# Mutating a minibinder against chorismate mutase

The target is chorismate mutase from Eubacteriales, possibly one domain of it.

Target sequence: MNLEECRTRIDQIDEKILELYLERMNTVIEVAKYKKEQNLPVLHPKREQEIIVKQRSKAPEELKQYVEALYQTLMETSRAYQNELLK

Starting binder: SELVEEAYEILEILEGDPNDEFIIKFAAEYLDDFLEEAEEEGVDPDETREVERRYRRLLRRAERRLRRARQ

Predicted structure:
């Protein structure tokens, strides 16, 4: 595979990452709205910890720290968006 | 209960992870959250104490390994 083919494949992957990220963000907000309407407790810290541990465990050893960082960022941006929207 | 089952699932993953700094950070935080939620949901105290015992043992072992690695 040459450099041009790698760049094209990365561009295609990035489009899928964006699509999944936006879907994730929409789902997170729907869950938050549901819990607020139902007066259910918000248990984000434990749930977030479970996600990070599980996803990290699926990665090859050399990629574990990057998968951990990725999911930490996903949690941070999700919390930021929820805080902005629920003001 | 699902809460206890999840705690054991996470424990098993952490026991297999070679990064002791990661284990110490996440196990301590997770245990605190678990104990709070278990009390709120009325989980059997015997089950809660066993989970806590297992997590604290994991923490002690990881901490000992980390101290040895830094010597």

All structures and binding outcomes here are computed predictions, not measurements.

## Variant 1

Binder P18, in a loop, rests against target E61. Would I regret ordering P to R at position 18?

No, predicted binding improves, and this variant becomes the reference, the design later mutations build on. R18 also touches E61; opposite charges may help, although no salt bridge appears.

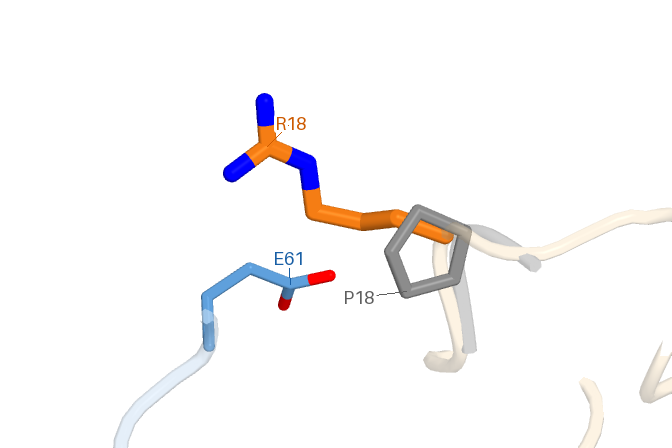
P to R at position 18 near target E61, with the old side chain gray, the new orange and target residues blue. Only one of the repeated predictions is pictured each time, with dashes for its possible hydrogen bonds; the description keeps to bonds found in a majority of the models.

## Variant 2

Binder I10, in the first helix, meets target E50, V53 and K54. True or false: I to Y at position 10 would outperform the reference?

False, predicted binding is far weaker. Y10 keeps E50 and V53 but loses K54, and contacts shift elsewhere. The ring is probably too bulky here.

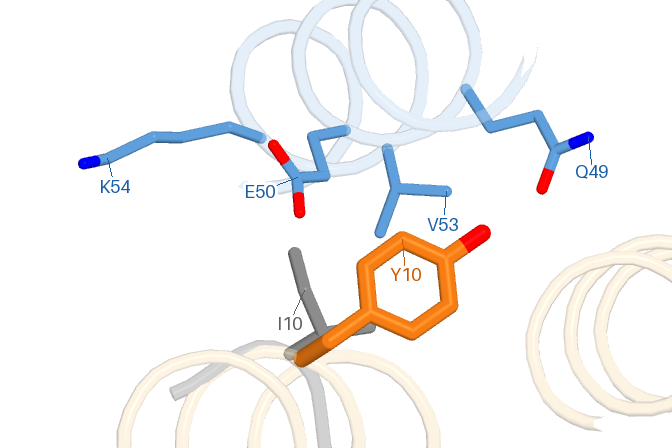
I to Y at position 10, with target E50, V53 and K54.

## Variant 3

Binder L14 grazes target V53, and binder E37 forms a salt bridge with target K46. What is the likely effect of L to P at position 14 with E to D at position 37?

Likely a large loss in binding. No reliable pose emerges. Proline may disrupt the first helix, or the shorter aspartate may miss K46.

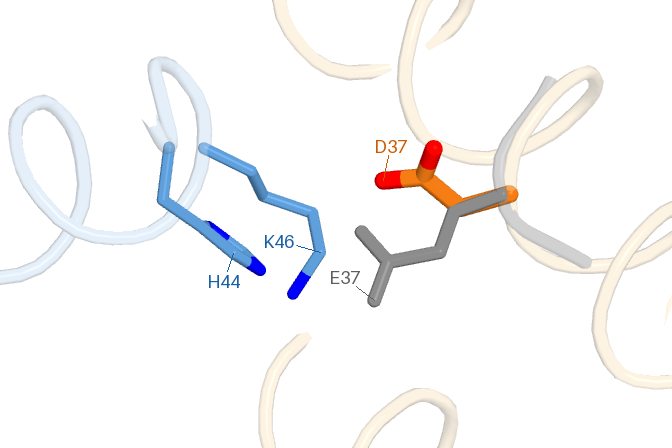
E to D at position 37, overlaid on the reference pose, with target H44 and K46.

## Variant 4

Binder I10 contacts target E50, V53 and K54; binder R18 contacts target E61. How would you rate I to N at position 10 with R to Y at position 18?

Very harmful, by prediction. The binder cannot be placed confidently. Polar asparagine may cover V53 poorly, though losing the arginine could contribute.

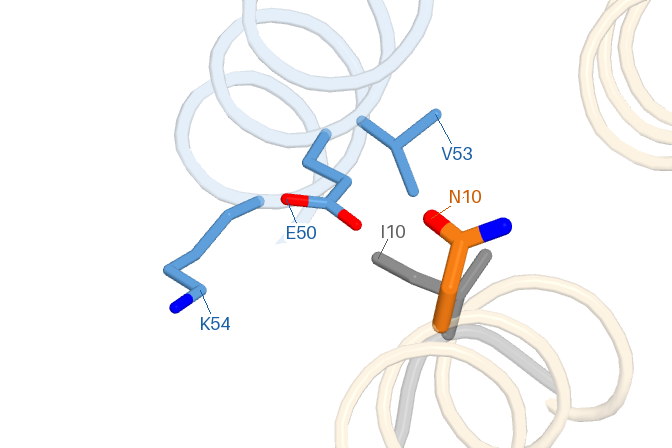
I to N at position 10, with target E50, V53 and K54.

## Variant 5

On the binder's second helix, F22 touches target V53, R56 and E68, and F26 touches target Q49 and V53. Would I regret F to Q at position 22 with F to T at position 26?

Probably; predicted binding falls sharply, with no dependable pose. Removing both rings plausibly strips the hydrophobic cover from V53.

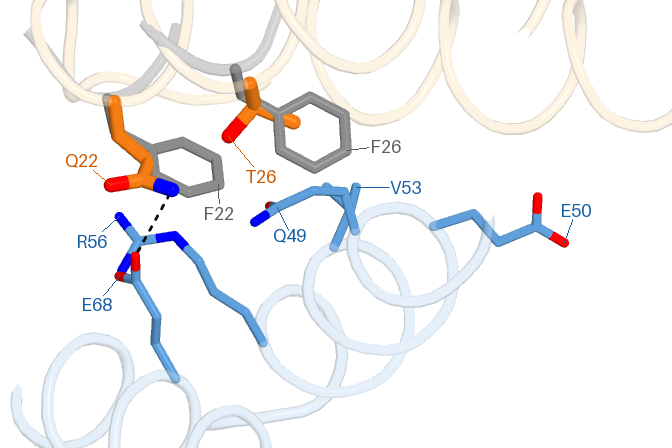
F to Q at position 22 and F to T at position 26, with target Q49, V53 and R56.

## Variant 6

Binder E6 pairs with target K46, near the like-charged target E50. Binder Y30 touches target K46 and Q49 and hydrogen-bonds to E50. True or false: E to Q at position 6 with Y to R at position 30 would beat the reference?

False, it is predicted to underperform badly. Its placement is uncertain, perhaps because a salt bridge and a ring disappear together.

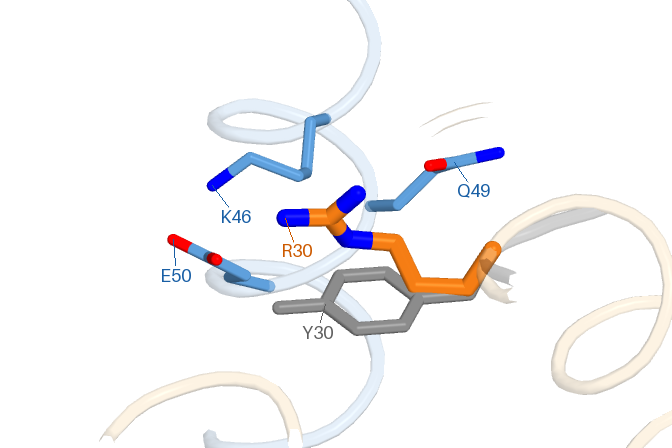
Y to R at position 30, overlaid on the reference pose, with target K46, Q49 and E50.

## Variant 7

Binder E29 brushes target Q49; binder D33 hydrogen-bonds to Q49 and touches target K46. What should follow from E to M at position 29 with D to S at position 33?

A predicted gain in binding, making this the reference. Both positions keep their contacts. Binder I13 and F26 regain target V53 and I52, respectively, while binder Y30 leaves Q49. Shedding two negative charges may let the helices settle better.

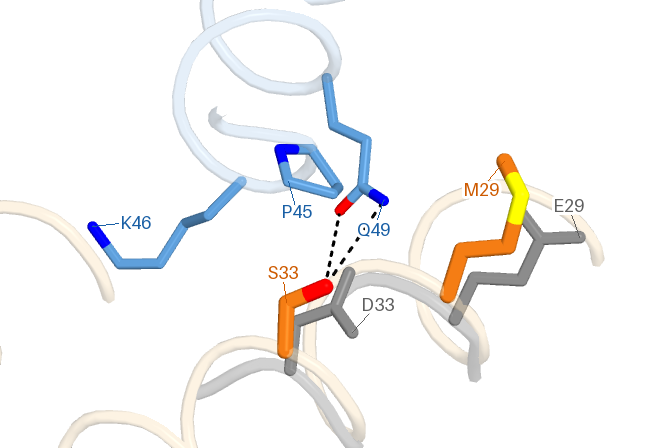
E to M at position 29 and D to S at position 33, with target K46 and Q49.

## Variant 8

Binder N19 skims target R56, and binder F26 lies against target Q49, I52 and V53. How does N to D at position 19 with F to Y at position 26 rate?

Most likely neutral, so the reference stays. D19 gains a salt bridge with R56, and Y26 adds a hydrogen bond to target Q72. These contacts do not explain the predicted tie.

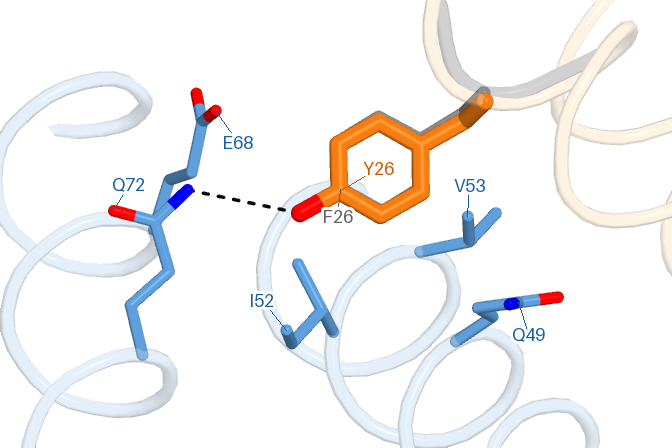
F to Y at position 26, with target I52, V53 and Q72.

## Variant 9

Binder E6 pairs with target K46, and binder F26 covers target Q49, I52 and V53. Would I regret E to T at position 6 with F to Y at position 26?

Probably; modelled binding is much worse, without a trustworthy pose. Since variant 8 tolerates Y26, suspicion falls on threonine, which lacks the charge and suits helices less.

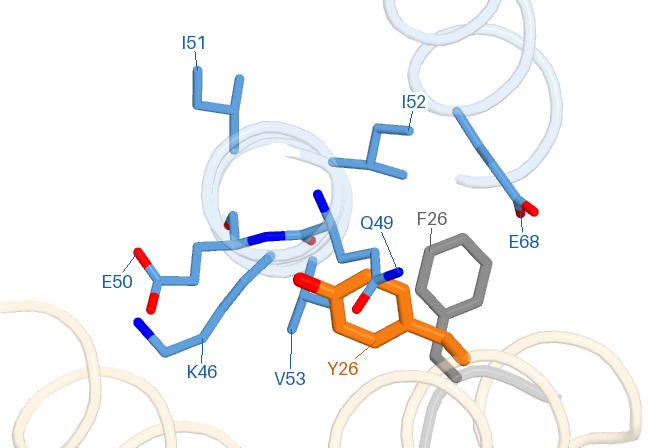
F to Y at position 26, overlaid on the reference pose, with target Q49, I52 and V53.

## Variant 10

Binder L3 just reaches target K46, and binder F26 still covers target Q49, I52 and V53. True or false: L to E at position 3 with F to Y at position 26 would outperform the reference?

True, predicted binding improves, and both mutations carry forward. E3 makes no lasting contact, while Y26 keeps the packing and hydrogen-bonds to target Q72. That bond may help, but variant 8 has it and only ties, so E3 may contribute too.

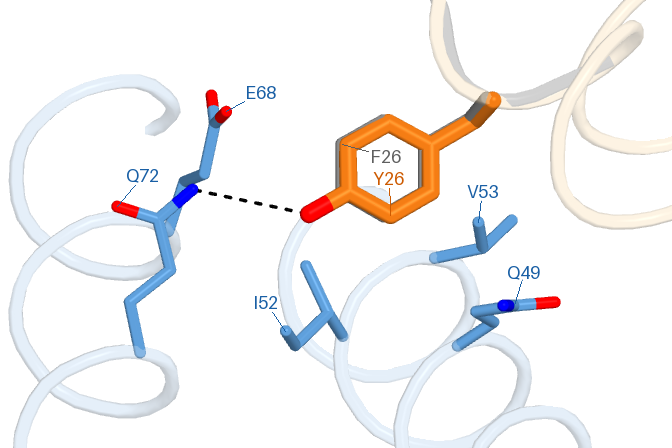
F to Y at position 26, with target Q49, I52, V53 and Q72.

## Variant 11

Binder F22 spans target V53, R56 and E68; binder Y26 spans target Q49, I52, V53 and Q72. What is the likely effect of F to V at position 22 with Y to A at position 26?

A large predicted loss. V22 retains only R56, A26 hardly reaches the target, and binder S33 loses its bond to Q49. Small side chains apparently cannot fill the rings' space.

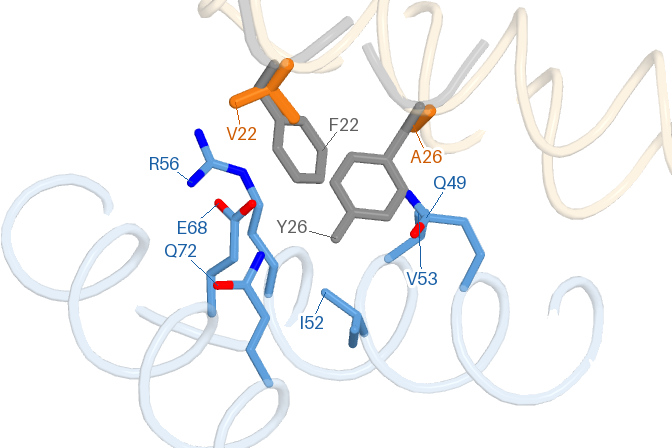
F to V at position 22 and Y to A at position 26, with target V53, R56 and Q72.

## Variant 12

Binder I10 meets target E50, V53 and K54, and binder D17 forms a salt bridge with target R56. How would you rate I to N at position 10 with D to F at position 17?

Very harmful, most likely. As with N10 in variant 4, no convincing pose is predicted. Lost hydrophobic packing is a plausible cause, as is the missing charge pair.

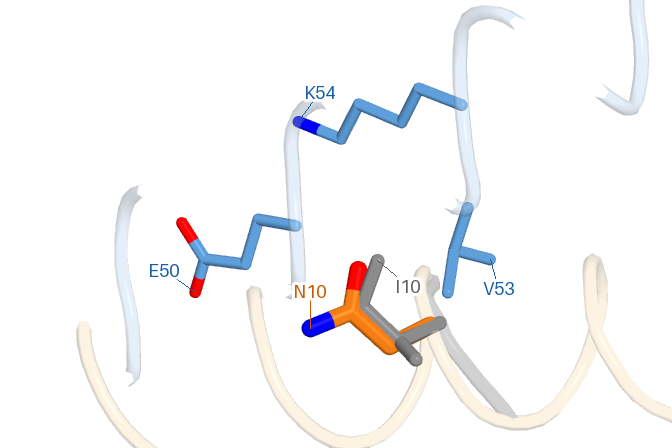
I to N at position 10, overlaid on the reference pose, with target E50, V53 and K54.

## Variant 13

Binder Y26 and Y30 hydrogen-bond to target Q72 and E50, respectively. Would I regret Y to H at position 26 with Y to A at position 30?

Probably; computed binding drops steeply. H26 bonds to target Q49 but loses target I52 and Q72, A30 holds no stable contact, and binder S33 loses its hydrogen bond. One new bond seemingly cannot offset all this.

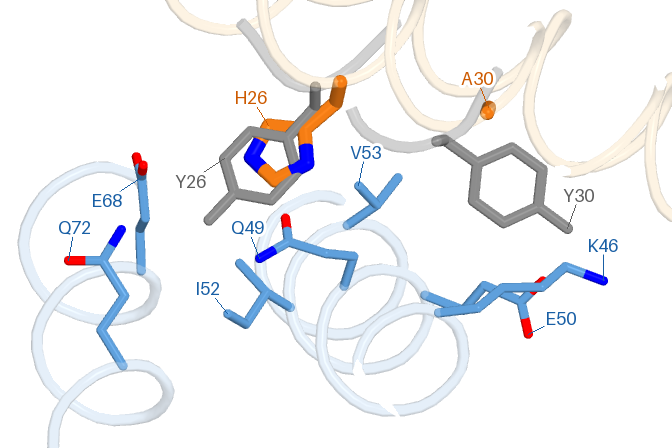
Y to H at position 26 and Y to A at position 30, with target Q49, E50 and Q72.

## Variant 14

Binder M29 grazes target Q49; binder Y30 touches target K46 and hydrogen-bonds to target E50. True or false: M to F at position 29 with Y to F at position 30 would beat the reference?

False, expected binding is far poorer. Both rings pack around K46 and Q49, but the E50 bond vanishes, and binder I10 and L14 lose target V53. The missing hydroxyl or added bulk may tilt the first helix away.

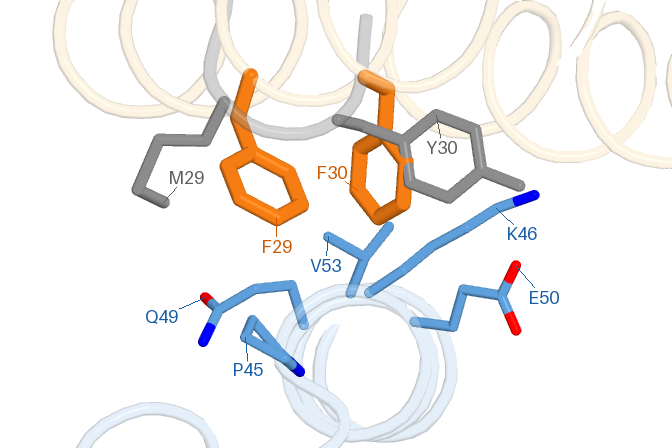
M to F at position 29 and Y to F at position 30, with target K46, Q49 and E50.

## Variant 15

Binder K25 brushes target Q72; binder S33 touches target K46 and hydrogen-bonds to target Q49. What should follow from K to H at position 25 with S to W at position 33?

A large predicted loss. H25 loses touch, while W33 lies against target P45, K46 and Q49 without the hydrogen bond. This spot may prefer a small polar group to extra packing.

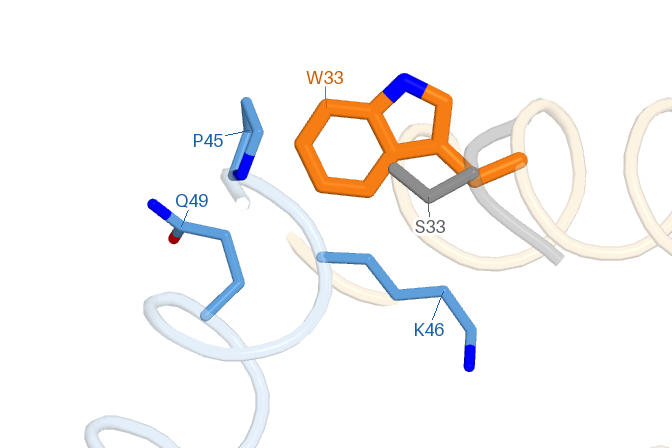
S to W at position 33, with target P45, K46 and Q49.

## Variant 16

Binder E6 pairs with target K46, and binder F22 contacts target V53, R56 and E68. How does E to G at position 6 with F to L at position 22 rate?

Very harmful, by prediction. G6 loses the salt bridge and L22 misses V53. Either could matter, and glycine may also loosen the helix.

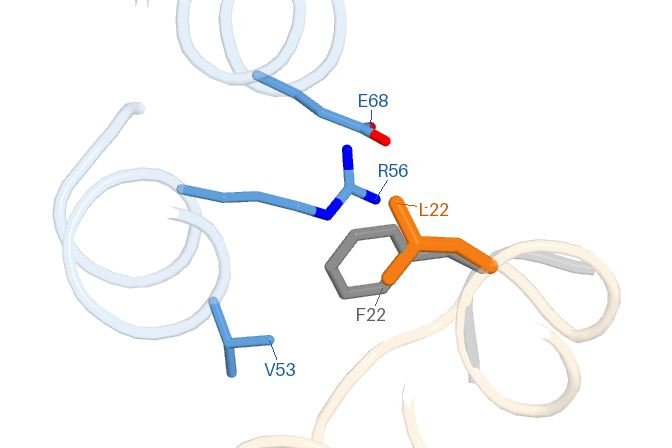
F to L at position 22, with target V53, R56 and E68.

## Variant 17

Binder E9 forms a salt bridge with target K54, and binder Y26 hydrogen-bonds to target Q72. Would I regret E to L at position 9 with Y to F at position 26?

Probably; predicted binding worsens. Both polar links disappear, and binder E6 switches from target K46 to K54, apparently without compensating fully.

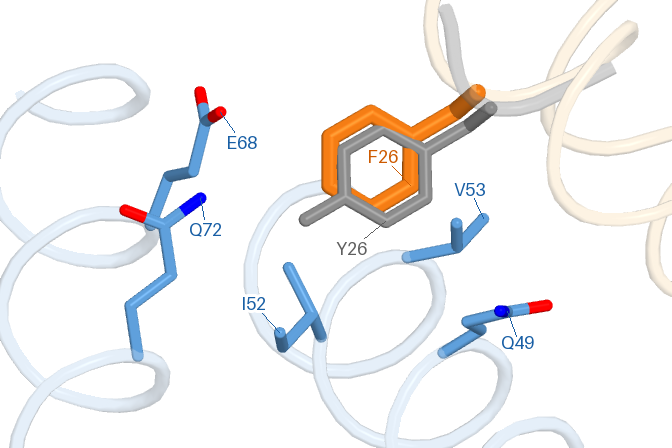
Y to F at position 26, with target I52, V53 and Q72.

## Variant 18

Binder E3 has no regular partner, while binder S33 contacts target K46 and Q49. True or false: E to L at position 3 with S to D at position 33 would outperform the reference?

False, restoring these starting residues weakens predicted binding. L3 skims K46 and D33 keeps serine's contacts, so the contacts leave the loss unexplained.

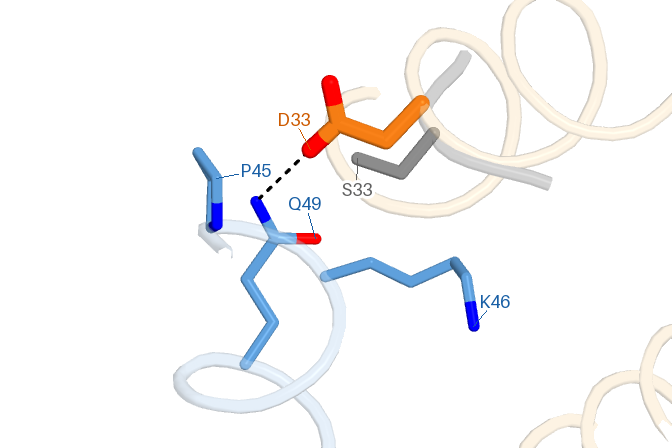
S to D at position 33, with target P45, K46 and Q49.

## Variant 19

Binder E9 pairs with target K54, and binder F22 meets target V53, R56 and E68. What is the likely effect of E to Q at position 9 with F to V at position 22?

A predicted loss. Q9 only grazes K54, and V22 keeps just R56. Binder K25 and Y26 pick up E68, which may soften the damage.

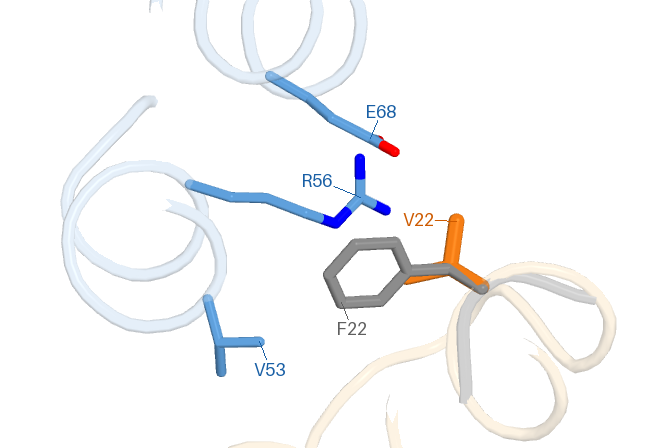
F to V at position 22, with target V53, R56 and E68.

## What this target wants

Variant 10 is the best design, with a confidently modelled interface and far better predicted binding than the start. It carries R18, M29, S33, E3 and Y26.

Final binder: SEEVEEAYEILEILEGDRNDEFIIKYAAMYLDSFLEEAEEEGVDPDETREVERRYRRLLRRAERRLRRARQ

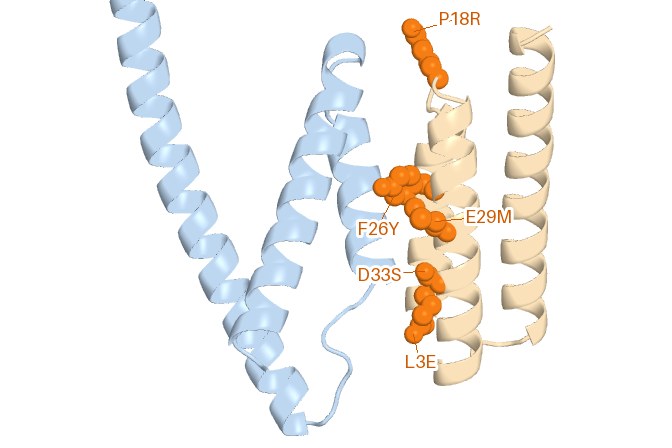
The final complex, with the target pale blue, the binder pale orange and side chains changed from the start as orange spheres.

The predictions favor hydrophobic cover around target V53: aliphatic binder I10, I13 and L14, with rings at positions 22 and 26. Tyrosines at 26 and 30 add hydrogen bonds to target Q72 and E50, and small, polar binder S33 reaches target Q49. Around this core, binder acids meet target bases: E6 and E37 with K46, E9 with K54, and D17 with R56. Arginine is favored over proline at binder position 18.

Most mutations come in pairs, so individual roles remain inferences. Still, the predictions argue against bulky or polar residues at 10, smaller residues at 22, 26 or 30, a large ring at 33, proline or glycine in the first helix, and removing the acids that form salt bridges.